The binder, a nanobody, covers an acidic surface of a bacterial DUF4259 domain-containing protein, where two helical stretches, their neighboring loops and the N-terminus come together. All structures and binding outcomes here are computed, and none has been measured.

Target: MGAWGTGNFENDEACDWLYEFGEQPTRGFLEKTLDAVYEDEYLESNIAVEVLAAIETIALIMGNSKENPPGLEDIDIDFETIKNSFDKALFDKAIKSINRILDKNDNELYELWEGDEDWENVVLDLRKRINELMNQN

Starting nanobody: DVQLVESGGGVVQPGGSLRLSCVASGYTISRSSSGWYRQAPGKEREKVAHISLSGKTYYADSAKGRFTISRDESKNTVYLQMNSLRPEDTAAYYCRAAFLPDLPVYWGQGTLVTVSS

Folding the sequences together gives this model.
């Protein structure tokens, strides 16, 4: 089983990431996920998918998600505690990570989608939503 | 069914060479990206080399200048040519593939490379 759509949680890797996050639902876990986007010259698709899942989770925690991830209701997350730790630095990191995923160079996920406009628009919409959050805070 | 079957591992002396093969079935490698990873006992799996859908190649620092990744679409096979082998190259080597609609990636079962006197 793999992917069933272009949404940030419409694939098995993102859902597996969410399970792992649910075991240690902290800002640190989110930041570690985002930091992986710059570990290598070549951005592997599994890293990019996890990064998109983490950023959608940030949006969800802030009340601005367009997805309903499978299994989220089973995770015991204290949204208010995590939300209070979020700041402009986290949102800036999320934006930079999105921009790296939208860069076609050395980017496995972008190449595999082969310029699919639906996928690209999902990622662009996520960037828009994070920008909105950053401007409110 | 997607399968990745590695072969070509074995025991070799330091300074020797091996050529690993990864035969893919259930998909066409021309529409995928492929890579080689390795895992030594007690260590995390690490990237060795990657070849993208467009054919661009990438290497870990430990492999640069010694290893070459390539593919032969007519045989649906990905290769890793390993030259100037060192004892620290001893590991199980795994083939990796990624393609739509399957995210996440696929792994082979591995082939063992032992570099020792």
């Amino acid at each position: 089983m793999g992917a069933w759509g272009t949404g940030n949680f419409e694939n098995d890797e993102a859902c597996d990431w969410l399970y792992e996050f649910g075991e240690q639902p902290t800002r640190g876990f989110l930041e570690k996920t985002l930091d992986a986007v710059y570990e290598d010259e070549y951005l592997e698709s599994n890293i990019a998918v996890e990064v998109l899942a983490a950023i959608e989770t940030i949006a969800l925690i802030m009340g601005n998600s367009k997805e309903n991830p499978p299994g989220l209701e089973d995770i015991d997350i204290d949204f208010e505690t995590i939300k209070n730790s979020f700041d402009k630095a986290l949102f800036d990191k999320a934006i930079k990570s999105i921009n790296r995923i939208l860069d076609k160079n050395d980017n496995e996920l972008y190449e595999l989608w082969e310029g699919d406009e639906d996928w690209e628009n999902v990622v662009l919409d996520l960037r828009k939503r994070i920008n909105e959050l950053m401007n409110q805070n | 069914d997607v399968q990745l079957v590695e072969s070509g591992g074995g025991v070799v002396q330091p300074g020797g060479s091996l050529r690993l093969s990864c035969v893919a079935s259930g998909y066409t490698i021309s529409r995928s990206s492929s890579g080689w990873y390795r895992q030594a006992p007690g260590k995390e799996r690490e990237k060795v080399a990657h070849i993208s859908l467009s054919g661009k190649t990438y290497y870990a620092d430990s492999a640069k200048g010694r290893f070459t990744i390539s593919r032969d679409e007519s045989k649906n096979t990905v290769y890793l040519q390993m030259n100037s082998l060192r004892p620290e190259d001893t590991a199980a080597y795994y083939c990796r593939a990624a393609f739509l609609p399957d995210l996440p990636v696929y792994w082979g079962q591995g082939t063992l490379v032992t570099v020792s006197s």

Residues are numbered sequentially along each chain, without an antibody scheme. Initially, the binder's CDR2 lies against target Y42, D106 and E111, while CDR3 spans target E44, N46, E108, L112, W113 and the N-terminus.

## Trial 1: H50V

In CDR2, H50 packs against target Y42 and hydrogen bonds to Y42 and E108. With valine here, predicted affinity rises, and this becomes the current lead. V50 gives up the hydrogen bonds but keeps the packing, and binder P101 gains contact with target L112. A compact nonpolar group may suit the tyrosine ring better than a histidine that is costly to desolvate.

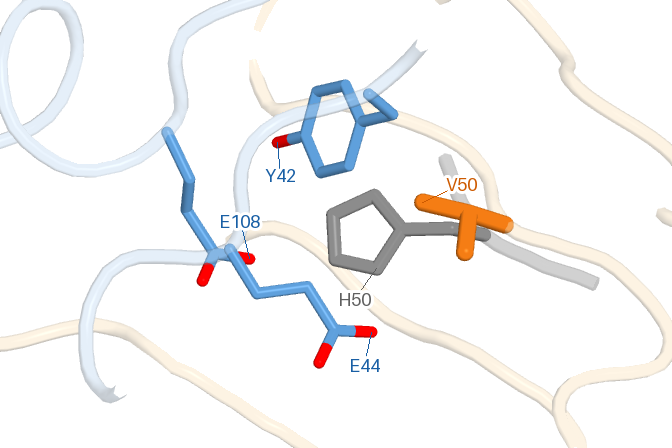
H50V beside target Y42, E44 and E108, with the old side chain gray, the new one orange and target residues blue. Here and below, any dashes link polar atoms that lie close in one sampled model; the discussion ignores those that don't recur across predictions.

## Trial 2: L100A

L100 in CDR3 only grazes target L112 in the current lead. Trimming it to alanine is predicted to stabilize the complex, and the substitution is kept. A100 also grazes L112, but binder S33, A98 and L103 gain contacts with target Y42, L112 and M1, respectively, while binder V105 leaves target N46. Removing bulk probably lets the loop settle differently.

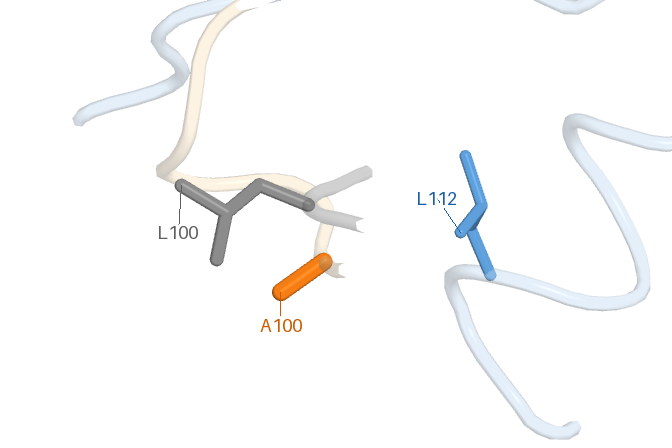
L100A with target L112.

## Trial 3: S52R

S52 in CDR2 rests against target Y42. Arginine makes the modelled interaction much weaker and is dropped. R52 keeps that packing and forms a salt bridge with target D106, but the pose shifts and binder Y58 loses both Y42 and D106. The long side chain seems to cost more than its charge earns.

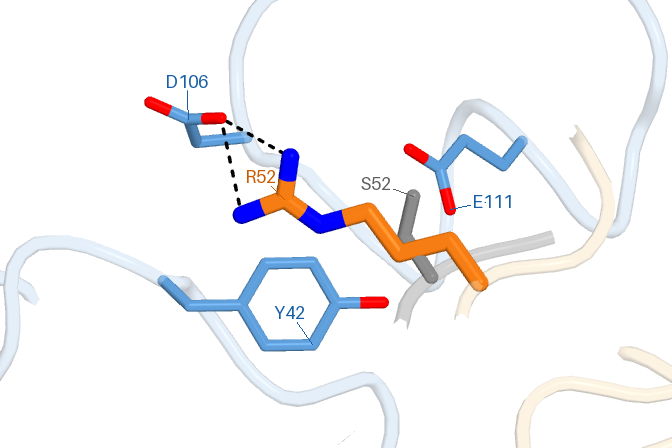
S52R with target Y42, D106 and E111.

## Trial 4: R96H

R96 in CDR3 forms salt bridges with target E44 and E108 and hydrogen bonds to N46. Predicted affinity falls sharply with histidine, so arginine stays. H96 makes no lasting target contact, and binder K47 loses its bond to the backbone of target Y42. Shorter and mostly uncharged, histidine probably cannot bridge the two glutamates.

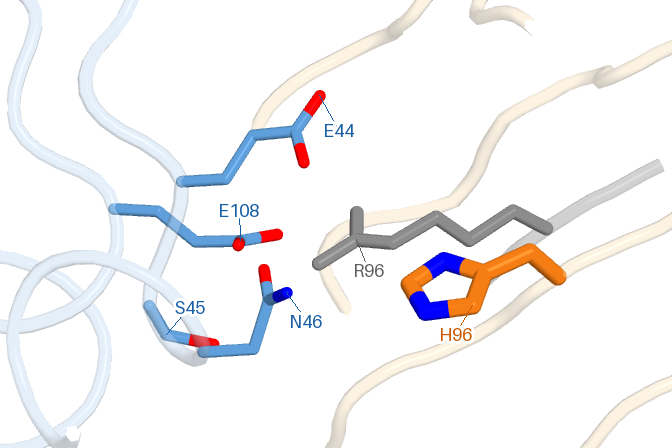
R96H with target E44, S45, N46 and E108.

## Trial 5: D102N

D102 in CDR3 lightly touches target G2 and A3. Asparagine leaves predicted affinity about the same and is not adopted. N102 brushes target W4, G5, E10 and N11. Binder P104 and V105 reach target E13, but the contacts gained in trial 2 disappear, so gains and losses may cancel.

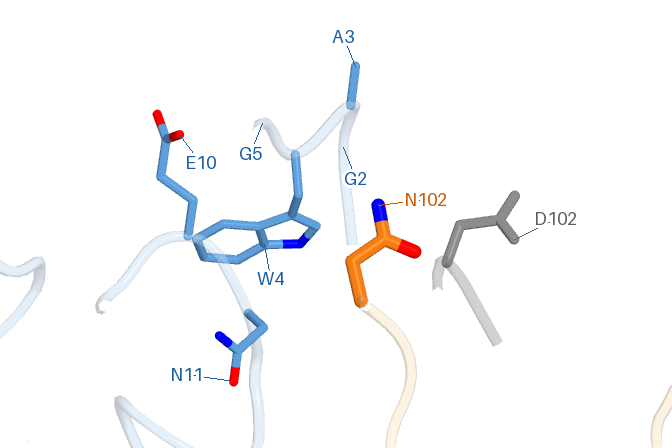
D102N with target G2, A3, W4, G5, E10 and N11.

## Trial 6: S52D

Aspartate now replaces S52 against target Y42. The modelled interaction gets weaker, and serine is retained. D52 still packs on the tyrosine but puts a negative charge near target E111, a likely source of repulsion. Since arginine also lost ground, this site appears to prefer a small, neutral residue.

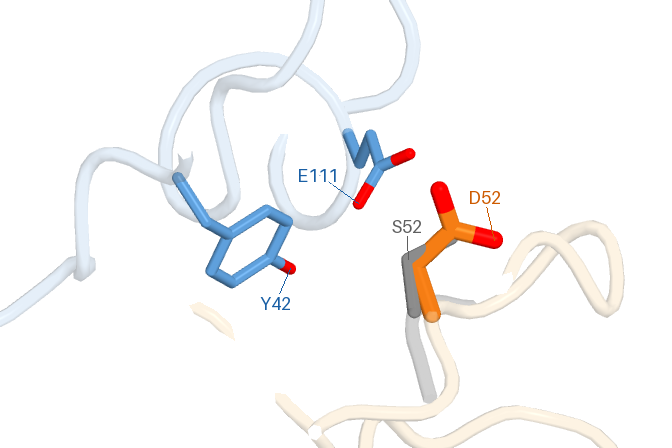
S52D with target Y42 and E111.

## Trial 7: F99M/P101G/P104A

In CDR3, F99 grazes target L112, and P104 grazes M1 and G2. P101 packs on target M1, L112 and W113 and makes backbone hydrogen bonds with G2 and A3. Together the substitutions are predicted to stabilize the complex, and all three enter the current lead.

M99 and A104 remain marginal contacts, while G101 bonds backbone to backbone with target L112. Binder A100 now packs on L112, and binder L53 and S54 gain backbone hydrogen bonds to target E111, though some other contacts lapse. Losing two prolines may free the loop to refit, but no single substitution can be credited.

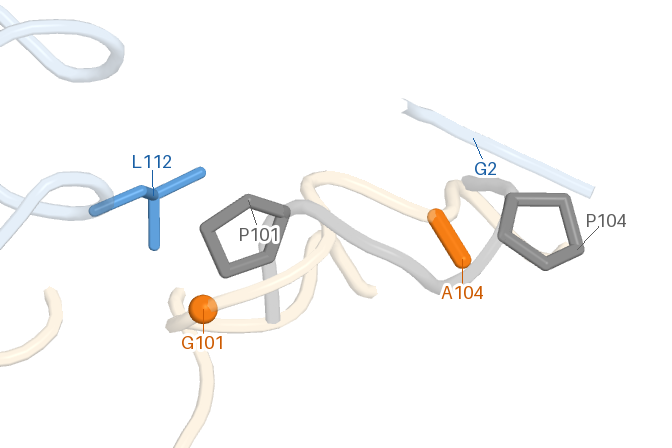
P101G and P104A with target G2 and L112, the old binder superimposed on the new pose.

## Trial 8: D102N

In the reshaped loop, D102 makes a backbone hydrogen bond with the backbone of target A3. With asparagine, the modelled interaction is essentially unchanged, and the current lead stands. N102 makes the same bond, which needs no particular side chain.

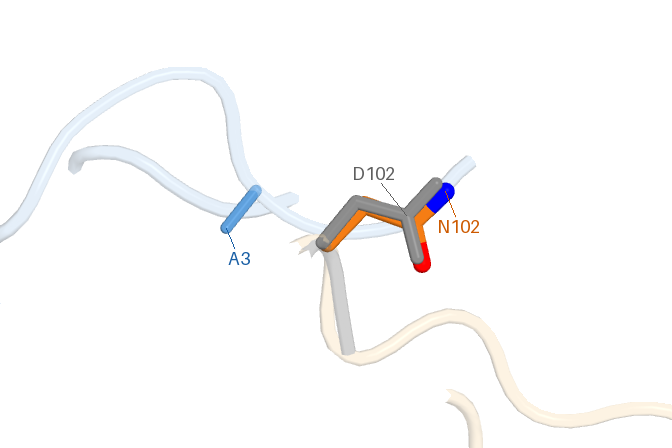
D102N with target A3.

## Trial 9: T28S

T28 in CDR1 has no persistent target contact. Predicted affinity holds about level with serine, which is not carried forward. S28 also stays clear of the target, so the missing methyl group probably matters little.

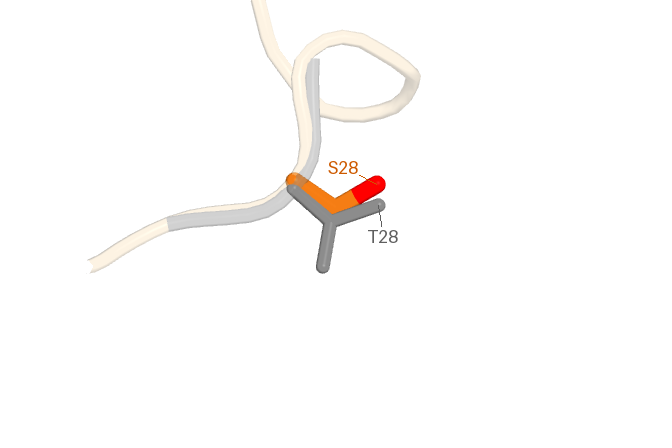
T28S, with no target residue near enough to draw.

## Trial 10: A104S

A104 in CDR3 just brushes target G2. Serine has little effect on the predicted stability of the complex, and alanine stays. S104 skims target M1 and G2, with no evident partner for its hydroxyl.

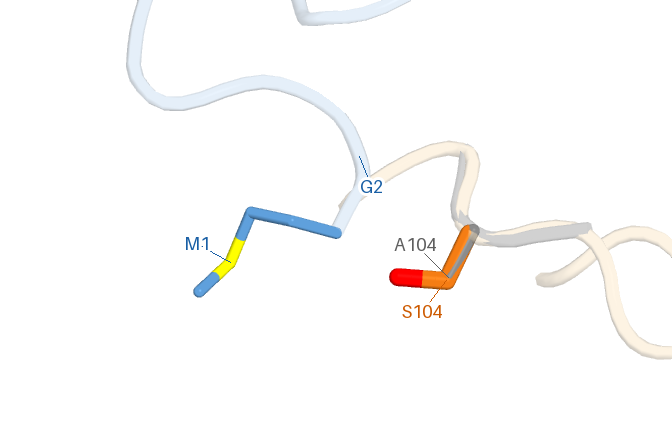
A104S with target M1 and G2.

## Trial 11: S33L/S54N/K56T

S33 in CDR1 hydrogen bonds to target E108. In CDR2, S54 hydrogen bonds to target E111, and K56 forms a salt bridge with D106. The combination is predicted to destabilize the complex severely and is discarded.

L33 packs on target E108, E111 and L112 without a hydrogen bond, N54 hardly reaches E111, and T56 has no steady partner. Binder Y58 also loses target D106. Stripping polar partners from three carboxylates is the likely cause, though each substitution's share is unknown.

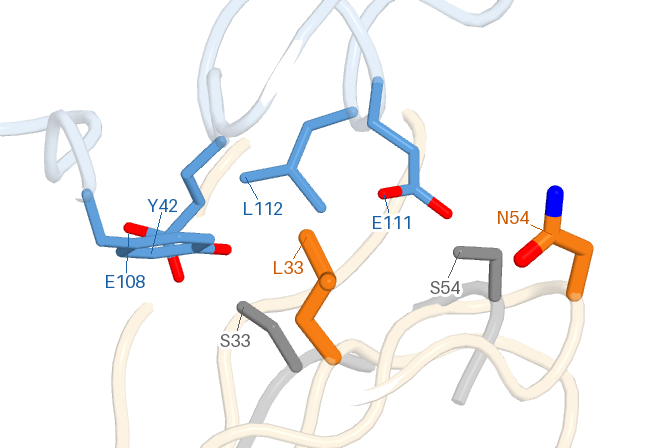
S33L and S54N with target Y42, E108, E111 and L112.

## Trial 12: S54K/R96K/M99W

S54 hydrogen bonds to target E111, R96 engages target N46 and E108, and M99 grazes target L112. With all three replaced, predicted affinity falls steeply, and the current lead is kept.

K96 forms salt bridges with target E44 and E108 but lacks the N46 bond. K54 only skims target E111 and E114, W99 still grazes L112, and binder G101 loses its backbone bond to L112. The effects cannot be separated, but extra positive charge apparently does not make up for the lost hydrogen bonds.

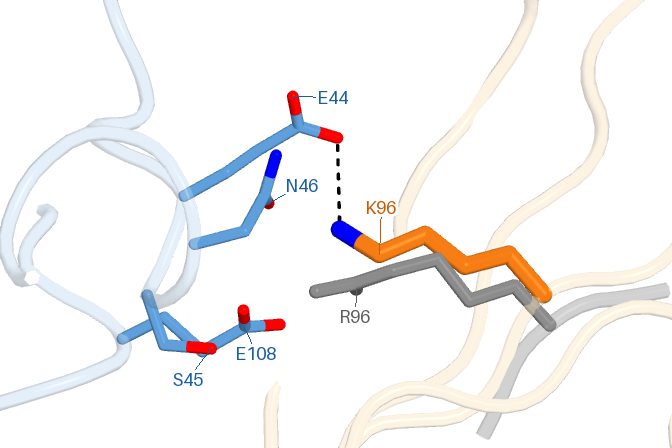
R96K with target E44, S45, N46 and E108.

## Trial 13: D102N/V105I

In CDR3, D102 holds its backbone bond to target A3, while V105 has no stable target contact. The modelled interaction gets stronger, and both substitutions join the current lead. N102 keeps the A3 bond, and I105 packs against target N46. D102N alone was neutral on the same background in trial 8, which points to isoleucine's extra reach, although the two could cooperate.

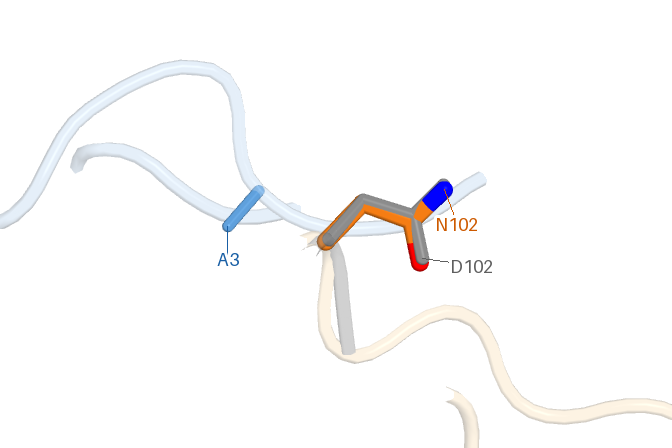
D102N with target A3.

## Trial 14: Y58I/A98V/G101Y

Y58 in CDR2 packs on target E41, Y42 and D106 and hydrogen bonds to D106. In CDR3, A98 lightly touches target S45, E108 and L112, and G101 bonds to the L112 backbone. The modelled interaction becomes far weaker, and the set is rejected.

I58 now meets target G115, V98 packs on L112 and W113, and Y101 bonds to the backbone of target D12. Framework K47 loses target Y42 and E44. Such different partners suggest a displaced binder, perhaps through loss of the aromatic anchor or crowding in CDR3.

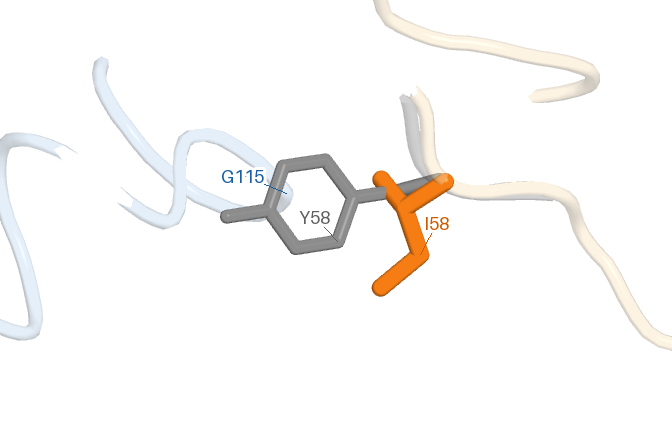
Y58I with target G115, the old binder superimposed on the new pose.

## Trial 15: I105H

I105 in CDR3 packs against target N46. Predicted affinity falls with histidine, so isoleucine remains. H105 instead packs on and hydrogen bonds to target E13, which seems a poorer bargain than nonpolar packing against N46.

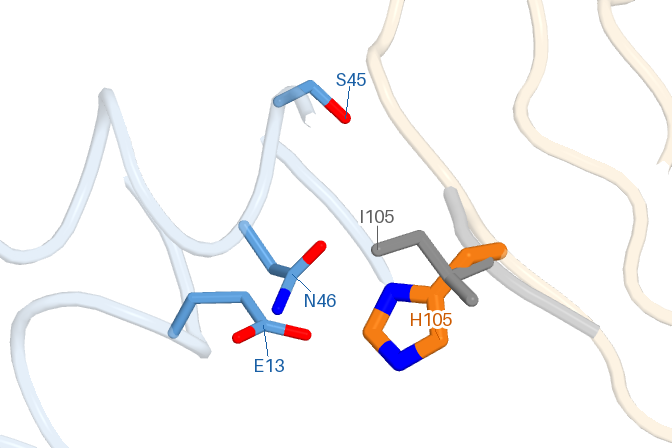
I105H with target E13, S45 and N46.

## What the predictions favor

The best design comes from trial 13 and carries H50V/L100A/F99M/P101G/P104A/D102N/V105I. Its predicted affinity is far above that of the start, and its interface is modelled with confidence.

Final nanobody: DVQLVESGGGVVQPGGSLRLSCVASGYTISRSSSGWYRQAPGKEREKVAVISLSGKTYYADSAKGRFTISRDESKNTVYLQMNSLRPEDTAAYYCRAAMAGNLAIYWGQGTLVTVSS

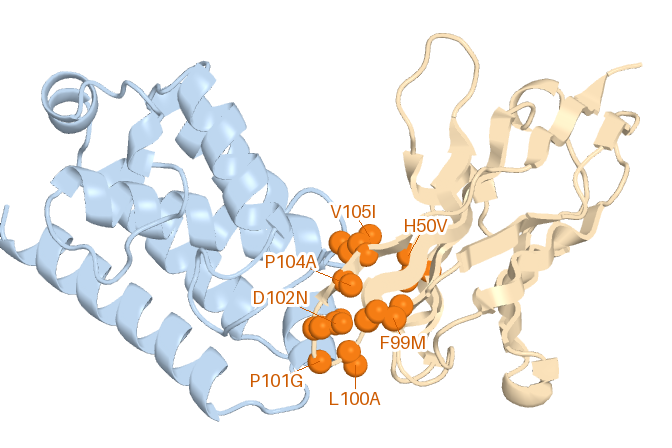
The final complex, with the target pale blue, the binder pale orange and side chains that differ from the start as orange spheres.

The predictions favor well-placed partners for the target's carboxylates. Binder R96 pairs with target E108 and also bonds to N46. Binder R31, K47 and K56 form salt bridges with target E114, D40/E44 and D106, respectively. Binder S33, Y37 and S54 hydrogen bond to target E108, E44 and E111. Of these binder positions, only 96 was tested alone.

Target Y42 is best served by compact V50, small neutral S52 and aromatic Y58. CDR3 fares well with small residues at 100 and 101 beside target L112, leucine at 103 against L109, L112 and W113, and isoleucine at 105 against N46. Binder positions 28, 102 and 104 tolerate conservative substitutions.

The models argue against arginine or aspartate at binder position 52, histidine at 96 or 105, and combinations that strip hydrogen bonds from the acidic surface or dislodge Y58.